# A nanobody against Rhodosorus marinus profilin

The target is profilin, a small actin-binding protein, from the red alga Rhodosorus marinus. The binder is a nanobody of 122 residues. All structures and binding outcomes here come from computer prediction, and none has been measured experimentally.

Target sequence: MGGKDPKLEKKLIAAASDWKRAVVFTEEKVLASNWEVQISDLKPFCTAFRDRDATIAAGFDLQADHFDVNRWHDDYSPMLANGRRGDALSGEGIALAKMGTTFVLVTFTYPVVSALAMSQLRDFCRAEFSS

Starting nanobody: DVQLVESGGGSVQAGGSLRLSCAASGRTSSIDAMAWFRQAPGKEREFVVAIEKYDGFISYADSVKGRFTISVDNAKDTVYLQMNSLKPEDTAVYYCAAYTVDMRADGDSQYWGLGTQVTVSS

Predicted starting complex, target first:
């Protein structure tokens, strides 16, 4: 069952004022989250960066929600992928970062645009997991 | 390293129309999204509309849907906001925002204009 990291969770919740759902995880366990999520919900994301074309074709499934994936940055650390669900008037974005063995997944709605979410996620990952 | 200049604000009676412009300069090739926000006196800045350049996805705030239309002229690095059926509640300073994504960068990812006043009288 791996335990959450209370210091990291406090930092995630502070950063998540702009994000709807946010979770930090590894292949084995959830480290921090702002909503009810199990590692079994997140395992498919752990292989997302192994095959760009397969991931874009499949999209992301987060619990009951399906997101199309249409943006990809894998040439620097963290690696980032981004997608969206819903229509232009009520859509929700998703962004996944991988830095080493750690993943961060966020969802967001306007006023947070994908570019902002990705930049925030990049900076969060670099601040928390760089060494 | 992106500068934004808004124009087109002014005064109009309720039911009227205005067209705002936001011209971007500087490192405009790095702009990944543009947006309009507004701030009425005594209120927090609120979202109006955004357009994401990579897929053309547009999202409008509920309060402006059907009345406002965003468009982009990429040759001029300019975004427009066509505001129709204006209401007194639309009175605000309107700000343009631009967003960049550069995975190598550790600098600013969000840029703001100085704003343009829109006043709608009843």
């Amino acid at each position: 069952m791996g335990g959450k990291d209370p210091k990291l969770e406090k930092k995630l919740i502070a950063a998540a004022s702009d994000w709807k759902r946010a979770v930090v995880f590894t292949e084995e366990k959830v480290l921090a989250s702002n909503w009810e999520v199990q590692i079994s919900d997140l395992k498919p994301f752990c292989t997302a960066f192994r095959d760009r074309d397969a991931t874009i074709a499949a999209g992301f499934d987060l619990q009951a929600d399906h997101f199309d994936v249409n943006r990809w940055h894998d040439d620097y650390s963290p690696m980032l992928a981004n997608g969206r669900r819903g229509d232009a008037l009520s859509g929700e974005g998703i962004a996944l970062a991988k830095m080493g063995t750690t993943f961060v997944l966020v969802t967001f709605t306007y006023p947070v645009v994908s570019a902002l979410a990705m930049s925030q996620l990049r900076d969060f990952c670099r601040a928390e997991f760089s060494s | 390293d992106v500068q934004l200049v808004e124009s087109g604000g002014g005064s109009v009676q309720a039911g009227g129309s205005l067209r705002l412009s936001c011209a971007a300069s500087g490192r405009t090739s790095s702009i990944d999204a543009m947006a309009w926000f507004r701030q009425a006196p005594g209120k927090e800045r609120e979202f109006v509309v955004a357009i994401e350049k990579y897929d053309g996805f547009i999202s409008y705030a509920d309060s402006v849907k059907g009345r406002f239309t965003i468009s982009v002229d990429n040759a001029k690095d300019t975004v427009y906001l066509q505001m129709n059926s204006l209401k007194p509640e639309d009175t605000a300073v309107y700000y343009c925002a631009a967003y960049t994504v550069d995975m190598r960068a550790d600098g600013d990812s969000q840029y703001w204009g100085l704003g343009t006043q829109v006043t709608v009288s009843s």

Residues are numbered sequentially along each chain, without an antibody numbering scheme. The site on profilin includes a helical stretch from Ser114 to Arg126, strand residues such as Asn70, Arg71, His73 and Arg84, and loops bearing Tyr76, Ala88 to Gly91, Tyr110, Pro111 and Val113.

In the starting model, the nanobody's CDR1 meets target Arg71, CDR2 faces Asn70 and Arg84, and CDR3 runs along the helix. The binder's framework residues Phe37 and Phe47 rest against target Pro111. Each candidate is made from the best design so far and compared with it.

## 1. G107D

Replacing Gly107 of CDR3 with aspartate is predicted to destabilize the complex. Both residues only graze target Arg122, so the new carboxylate gains no salt bridge. Elsewhere, binder Arg104 acquires a hydrogen bond to target Tyr76, while binder Met103 loses its packing against Arg122. Glycine allows backbone shapes that other residues resist, and the loop may depend on that freedom. The starting design is retained.

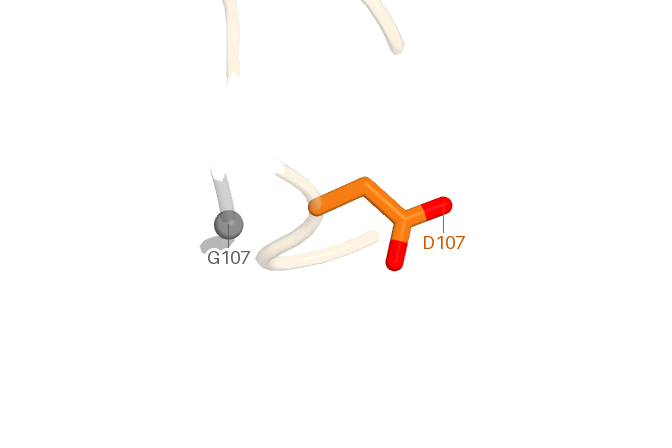
G107D, with no target residue near enough to draw; close-ups show the old side chain in gray, the new one in orange and target residues in blue. Here and below, any dashes link polar atoms that lie close in one sampled model; a bond that most other predictions lack is treated as absent in the text.

## 2. E52Y and F57L

With E52Y and F57L, both in CDR2, the modelled interaction gets much weaker, and the nanobody can no longer be placed reliably. Binder Glu52 had formed a salt bridge with target Arg84 and hydrogen bonds to the side chain and backbone of Ser114. Binder Phe57 had covered target Arg84, Asp87 and Ala88. A bulky, neutral tyrosine is probably a poor substitute for the carboxylate, although the pairing leaves its share of the loss unknown. Neither substitution is kept.

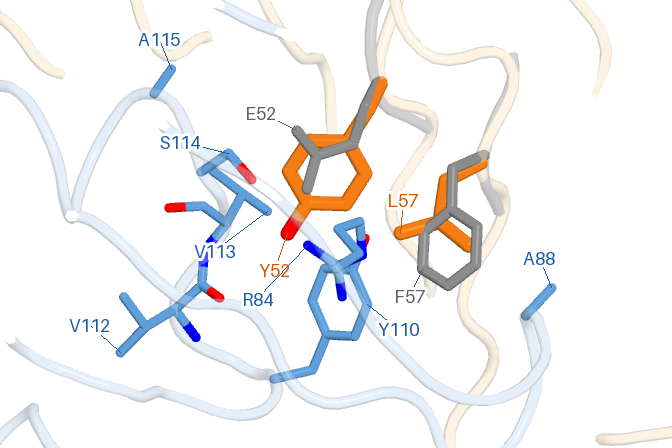
E52Y and F57L, laid onto the earlier design's pose, near target Arg84, Ala88, Tyr110 and Ser114.

## 3. F57L, S59R and Y99W

Combining F57L and S59R in CDR2 with Y99W in CDR3 is predicted to destabilize the complex severely. No dependable binding arrangement emerges, so only the old contacts can be read. Binder Phe57 lay over target Arg84, Ser59 was hydrogen-bonded to the backbone of target Ala88, and Tyr99 rested on target Val113 and Leu116. The new arginine could be repelled by Arg84, or the tryptophan could be too large, but these possibilities cannot be separated. The starting design stays.

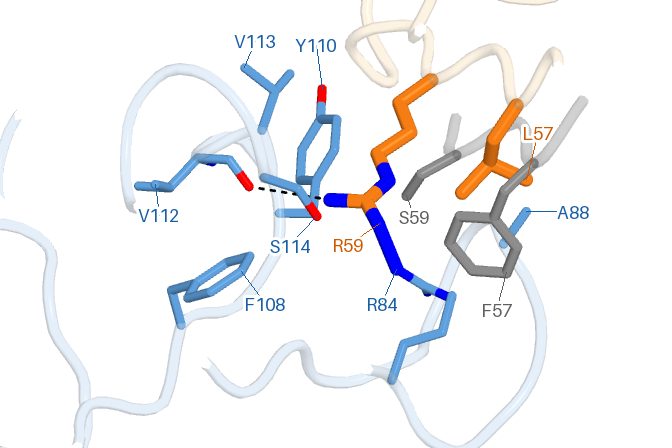
F57L and S59R beside target Arg84, Ala88, Tyr110 and Ser114.

## 4. D32I

The CDR1 substitution D32I greatly weakens the modelled interaction and leaves the nanobody's position uncertain. Binder Asp32 had paired with target Arg71 in a salt bridge while touching Ala115. Isoleucine could offer Ala115 a nonpolar surface, but it has no charge to balance the arginine. Since nothing else changes, this candidate shows that the prediction depends on position 32, most likely through that ion pair. Aspartate remains.

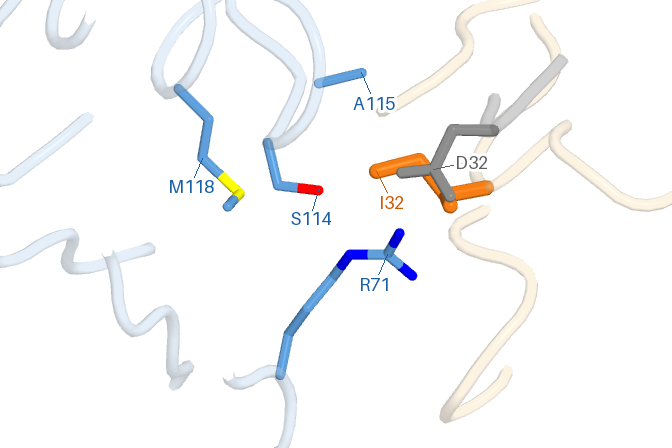
D32I with target Arg71, Ser114, Ala115 and Met118.

## 5. M34V and Q110K

When M34V in CDR1 accompanies Q110K in CDR3, the modelled interaction gets weaker. Binder residue 34 has no lasting target contact in either form, and binder residue 110 only brushes target Leu116 as glutamine or lysine.

The differences appear elsewhere. Binder Asp55 gains a salt bridge with target Arg84, and the backbone of binder Tyr60 and Ala61 bonds to target Tyr110. Meanwhile, binder Asp32 and Ala33 slip off target Ala115 and Val113, and the backbone of binder Ala105 releases target Arg122. This suggests a small shift in seating, which cannot be assigned to either substitution. The pair is set aside.

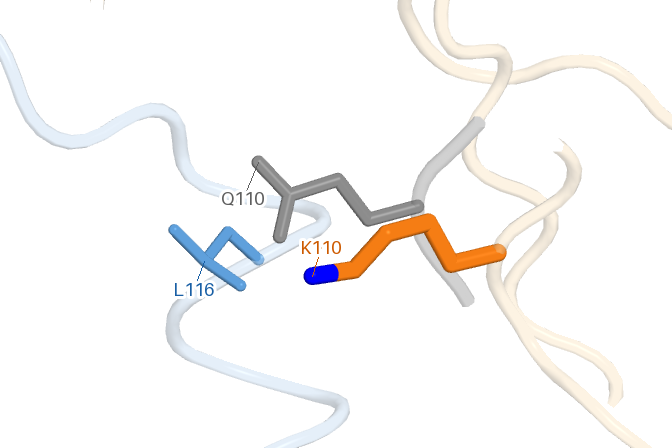
Q110K next to target Leu116.

## 6. S59Y

Changing Ser59 of CDR2 to tyrosine is predicted to stabilize the complex. The serine's hydrogen bond to the backbone of target Ala88 gives way to a ring lying against target Tyr110. Burying that aromatic surface plausibly repays more than the lost bond, for which water competes.

Binder Asp55 also gains a salt bridge with target Arg84, and binder Met103 reaches target Met118. The gain comes despite a lost backbone bond from binder Thr100 to target Ser119 and the approach of binder Asp106 to the like-charged target Asp123. This candidate becomes the best design so far.

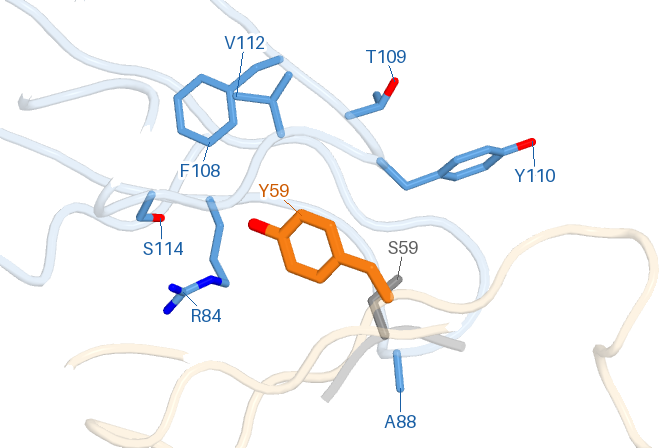
S59Y among target Arg84, Ala88, Phe108 and Tyr110.

## 7. M34V and V101L

The modelled interaction gets stronger with M34V in CDR1 and V101L in CDR3. Binder residue 34 again stays clear of the target. At binder position 101, valine touched target Ala115, whereas the longer leucine extends to Arg71, His73 and Met118, spanning strand and helix.

New hydrogen bonds join binder Tyr59 to target Arg84 and binder Ser109 to target Ser119, while binder Tyr60 and Met103 leave target Leu89 and Met118, respectively. Better filling by leucine is the natural explanation, though a contribution from Val34 is not excluded. Both substitutions are carried forward.

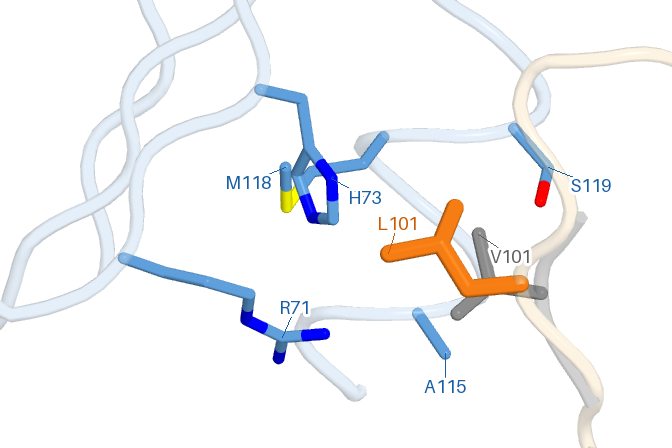
V101L with target Arg71, His73, Ala115 and Met118.

## 8. L101V and R104T

Together, L101V and R104T in CDR3 are predicted to destabilize the complex. Binder residue 101 retreats from target Arg71, His73 and Met118 to Ala115. Threonine at binder position 104 touches target Tyr76, as arginine did, but neighbouring Met103 loses that ring. Contacts from binder Lys65 to target Leu89 and from the binder's Ala105 backbone to target Arg126 also disappear. The result agrees with a preference for leucine's reach, without isolating it. Leu101 and Arg104 stay.

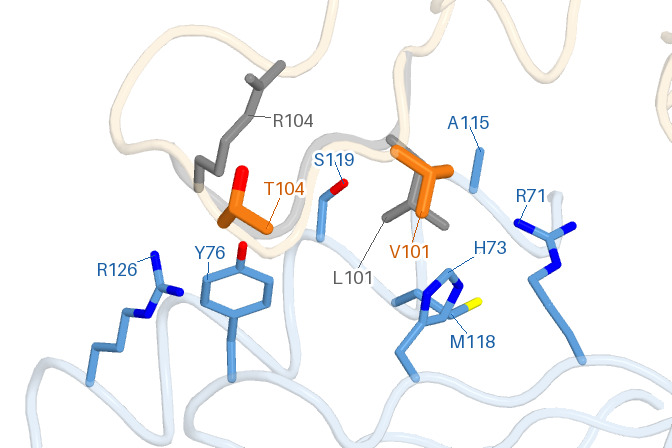
L101V and R104T near target Arg71, His73, Tyr76 and Met118.

## 9. Y54I and L101K

A much weaker modelled interaction follows from Y54I in CDR2 with L101K in CDR3. Binder Tyr54 had lain against target Asn70 and Arg71 and formed hydrogen bonds to Asn70 and Arg84. Isoleucine keeps only the contact with Arg71. Binder Lys101 scarcely reaches target His73 and abandons leucine's packing, perhaps because its charge is unwelcome near Arg71.

The CDR3 backbone also loses bonds to target Asp123 and Arg126. Binder Arg104 finds a salt bridge with target Asp75, and Met103 returns to target Met118, but these evidently do not compensate. The candidate is dropped.

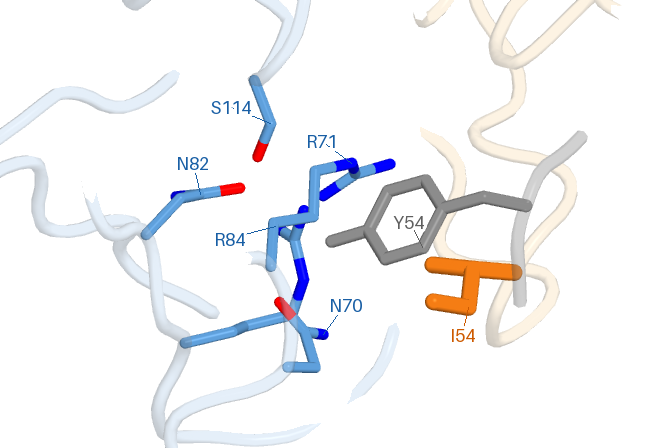
Y54I facing target Asn70, Arg71, Asn82 and Arg84.

## 10. F57L and Y59F

The CDR2 pair F57L and Y59F is predicted to stabilize the complex. Binder Leu57 keeps contact with target Arg84 but gives up Asp87 and Ala88. Binder Phe59, lacking a hydroxyl, loses the bond to Arg84 while staying on target Tyr110 and adding Gly91.

Binder Ala50 and Glu52 now engage target Tyr110, and binder Phe37 settles against target Pro111. In exchange, binder Tyr54 loses hydrogen bonds to target Asn70 and Arg84, and binder Asp55 loses its salt bridge. A closer fit around Tyr110 may outweigh these polar losses. The result also shows that Leu57, present in candidates 2 and 3, can be tolerated, at least beside Phe59. Both substitutions enter the best design so far.

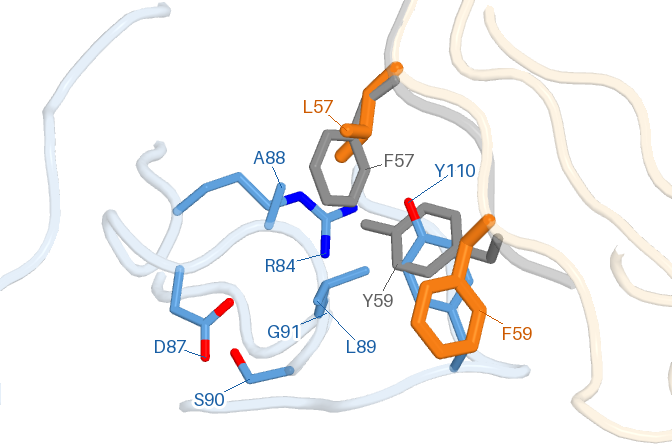
F57L and Y59F with target Arg84, Ala88, Gly91 and Tyr110.

## 11. Y99T and D102W

Introducing Y99T and D102W into CDR3 is predicted to destabilize the complex sharply, and the model finds no trustworthy placement. Binder Tyr99 had covered target Val113 and Leu116, a nonpolar patch that threonine is probably too short to shield. Binder Asp102 had bonded to target Arg122 through its backbone. Tryptophan retains those backbone atoms, but its bulk might displace them. Either change could be responsible, and neither is adopted.

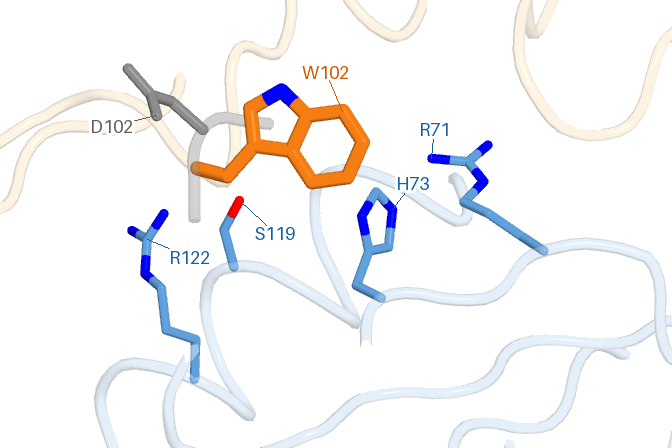
D102W, laid onto the earlier design's pose, near target Arg71, His73, Ser119 and Arg122.

## 12. F59W, Y99F and G107S

With F59W in CDR2 and Y99F and G107S in CDR3, the modelled interaction gets far weaker. Binder Trp59 leaves target Gly91 and Tyr110 for Arg84, Ala88 and Val113. Binder Ala50 and Glu52 lose Tyr110 too, and Glu52 parts from target Val113, suggesting that the larger ring disrupts this cluster.

Binder Phe99 preserves tyrosine's contacts with target Val113 and Leu116. Binder Ser107, however, loses the backbone bonds that glycine now makes to target Arg122 and Asp123. Positions 59 and 107 are thus the likelier causes, and the latter echoes G107D. The best design so far is unchanged.

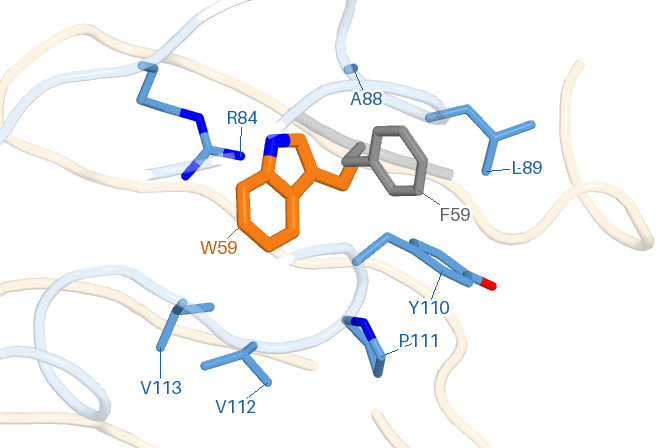
F59W among target Arg84, Ala88, Tyr110 and Val113.

## 13. E52T and L101G

Pairing E52T in CDR2 with L101G in CDR3 is predicted to destabilize the complex greatly, leaving no well-defined binding mode. Binder Glu52 had linked target Arg84, Tyr110 and Ser114 through a salt bridge and hydrogen bonds, and threonine has neither its charge nor its reach. Glycine removes the binder side chain that lay against target Arg71, His73, Met118 and Ser119. Both losses are plausibly costly, though their shares are unknown. Glu52 and Leu101 remain.

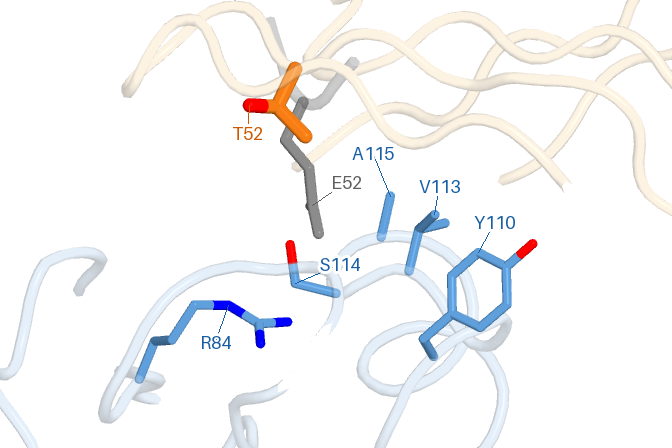
E52T beside target Arg84, Tyr110, Val113 and Ser114.

## 14. L57F, A105R and D106E

L57F in CDR2, with A105R and D106E in CDR3, strengthens the modelled interaction. The restored binder Phe57 covers target Gly91 and Tyr110 as well as Arg84. Nearby, binder Tyr54 regains hydrogen bonds to target Asn70 and Arg84, and binder Asp55 recovers its salt bridge with Arg84.

Binder Arg105 makes the same backbone bonds to target Arg122 and Arg126 as alanine did. Binder Glu106 trades aspartate's salt bridge with Arg126 for packing and remains close to target Asp123. Binder Glu52 and Leu101 lose packing against target Ser114 and His73, respectively, and Tyr54 loses a bond to the Asn70 backbone. The clearest gains lie around Phe57, but no substitution is tested alone. All three are carried forward.

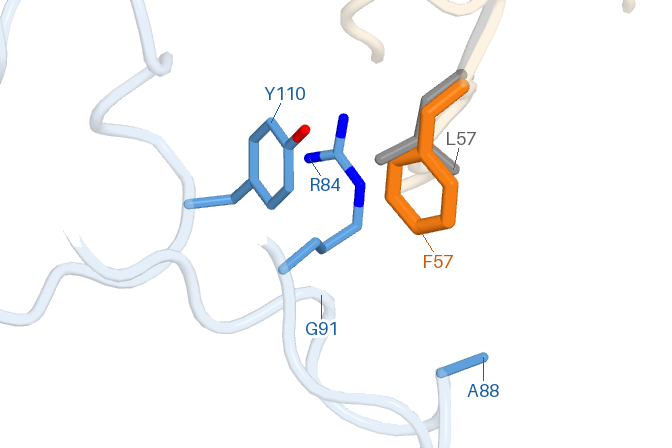
L57F with target Arg84, Ala88, Gly91 and Tyr110.

## 15. F57Y

The CDR2 substitution F57Y leaves the predicted stability of the complex essentially unchanged. Binder Tyr57 lies against target Arg84, Gly91 and Tyr110 just as phenylalanine does, and its hydroxyl finds no partner on the target. The shared ring appears to do the work. Phe57 is retained.

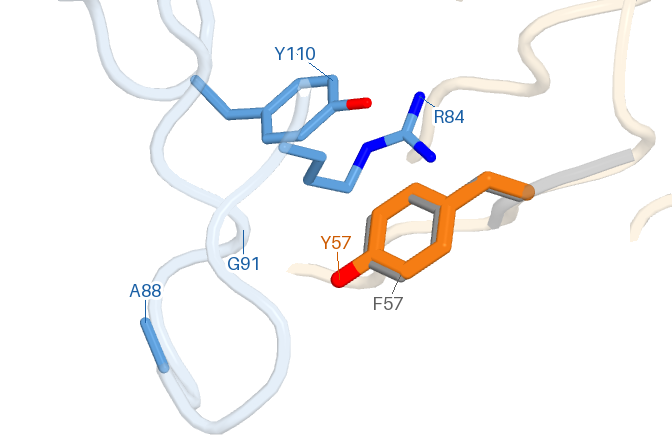
F57Y alongside target Arg84, Ala88, Gly91 and Tyr110.

## The resulting design

Candidate 14 is the best overall. It carries M34V, S59F, V101L, A105R and D106E relative to the start, is predicted to form a far more stable complex, and has a confidently modelled interface.

Final nanobody: DVQLVESGGGSVQAGGSLRLSCAASGRTSSIDAVAWFRQAPGKEREFVVAIEKYDGFIFYADSVKGRFTISVDNAKDTVYLQMNSLKPEDTAVYYCAAYTLDMRREGDSQYWGLGTQVTVSS

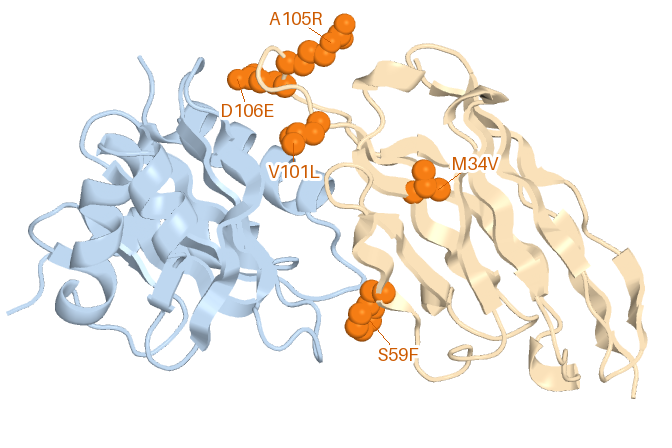
The whole final complex, with profilin in pale blue, the nanobody in pale orange and side chains that differ from the start as orange spheres.

## What this profilin asks of a binder

The predictions favor acidic and hydrogen-bonding side chains opposite the target's strands. Binder Asp32 pairs with target Arg71, Asp55 with target Arg84, and Tyr54 bonds to target Asn70, Asn82 and Arg84. Binder Glu52 ends up bonded to target Tyr110 and the Ser114 backbone.

Around target Tyr110 and Pro111, they favor flat nonpolar surfaces: binder Phe37 and Phe47, phenylalanine or tyrosine at 57, and a six-membered ring at 59, with phenylalanine in the best design. Along the target helix, they favor binder Tyr99 over Val113 and Leu116, Leu101 against Met118, and Met103 reaching across to His73, Tyr76 and Leu80. The CDR3 backbone should stay free to bond to target Ser119, Arg122, Asp123 and Arg126, with glycine at binder position 107.

On the binder, the predictions argue against isoleucine at 32 and aspartate at 107. With less certainty, because these changes came in combinations, they also disfavor replacing Glu52, Tyr54 or Asp102, placing arginine or tryptophan at 59, putting threonine or tryptophan at 99, and shortening or charging residue 101.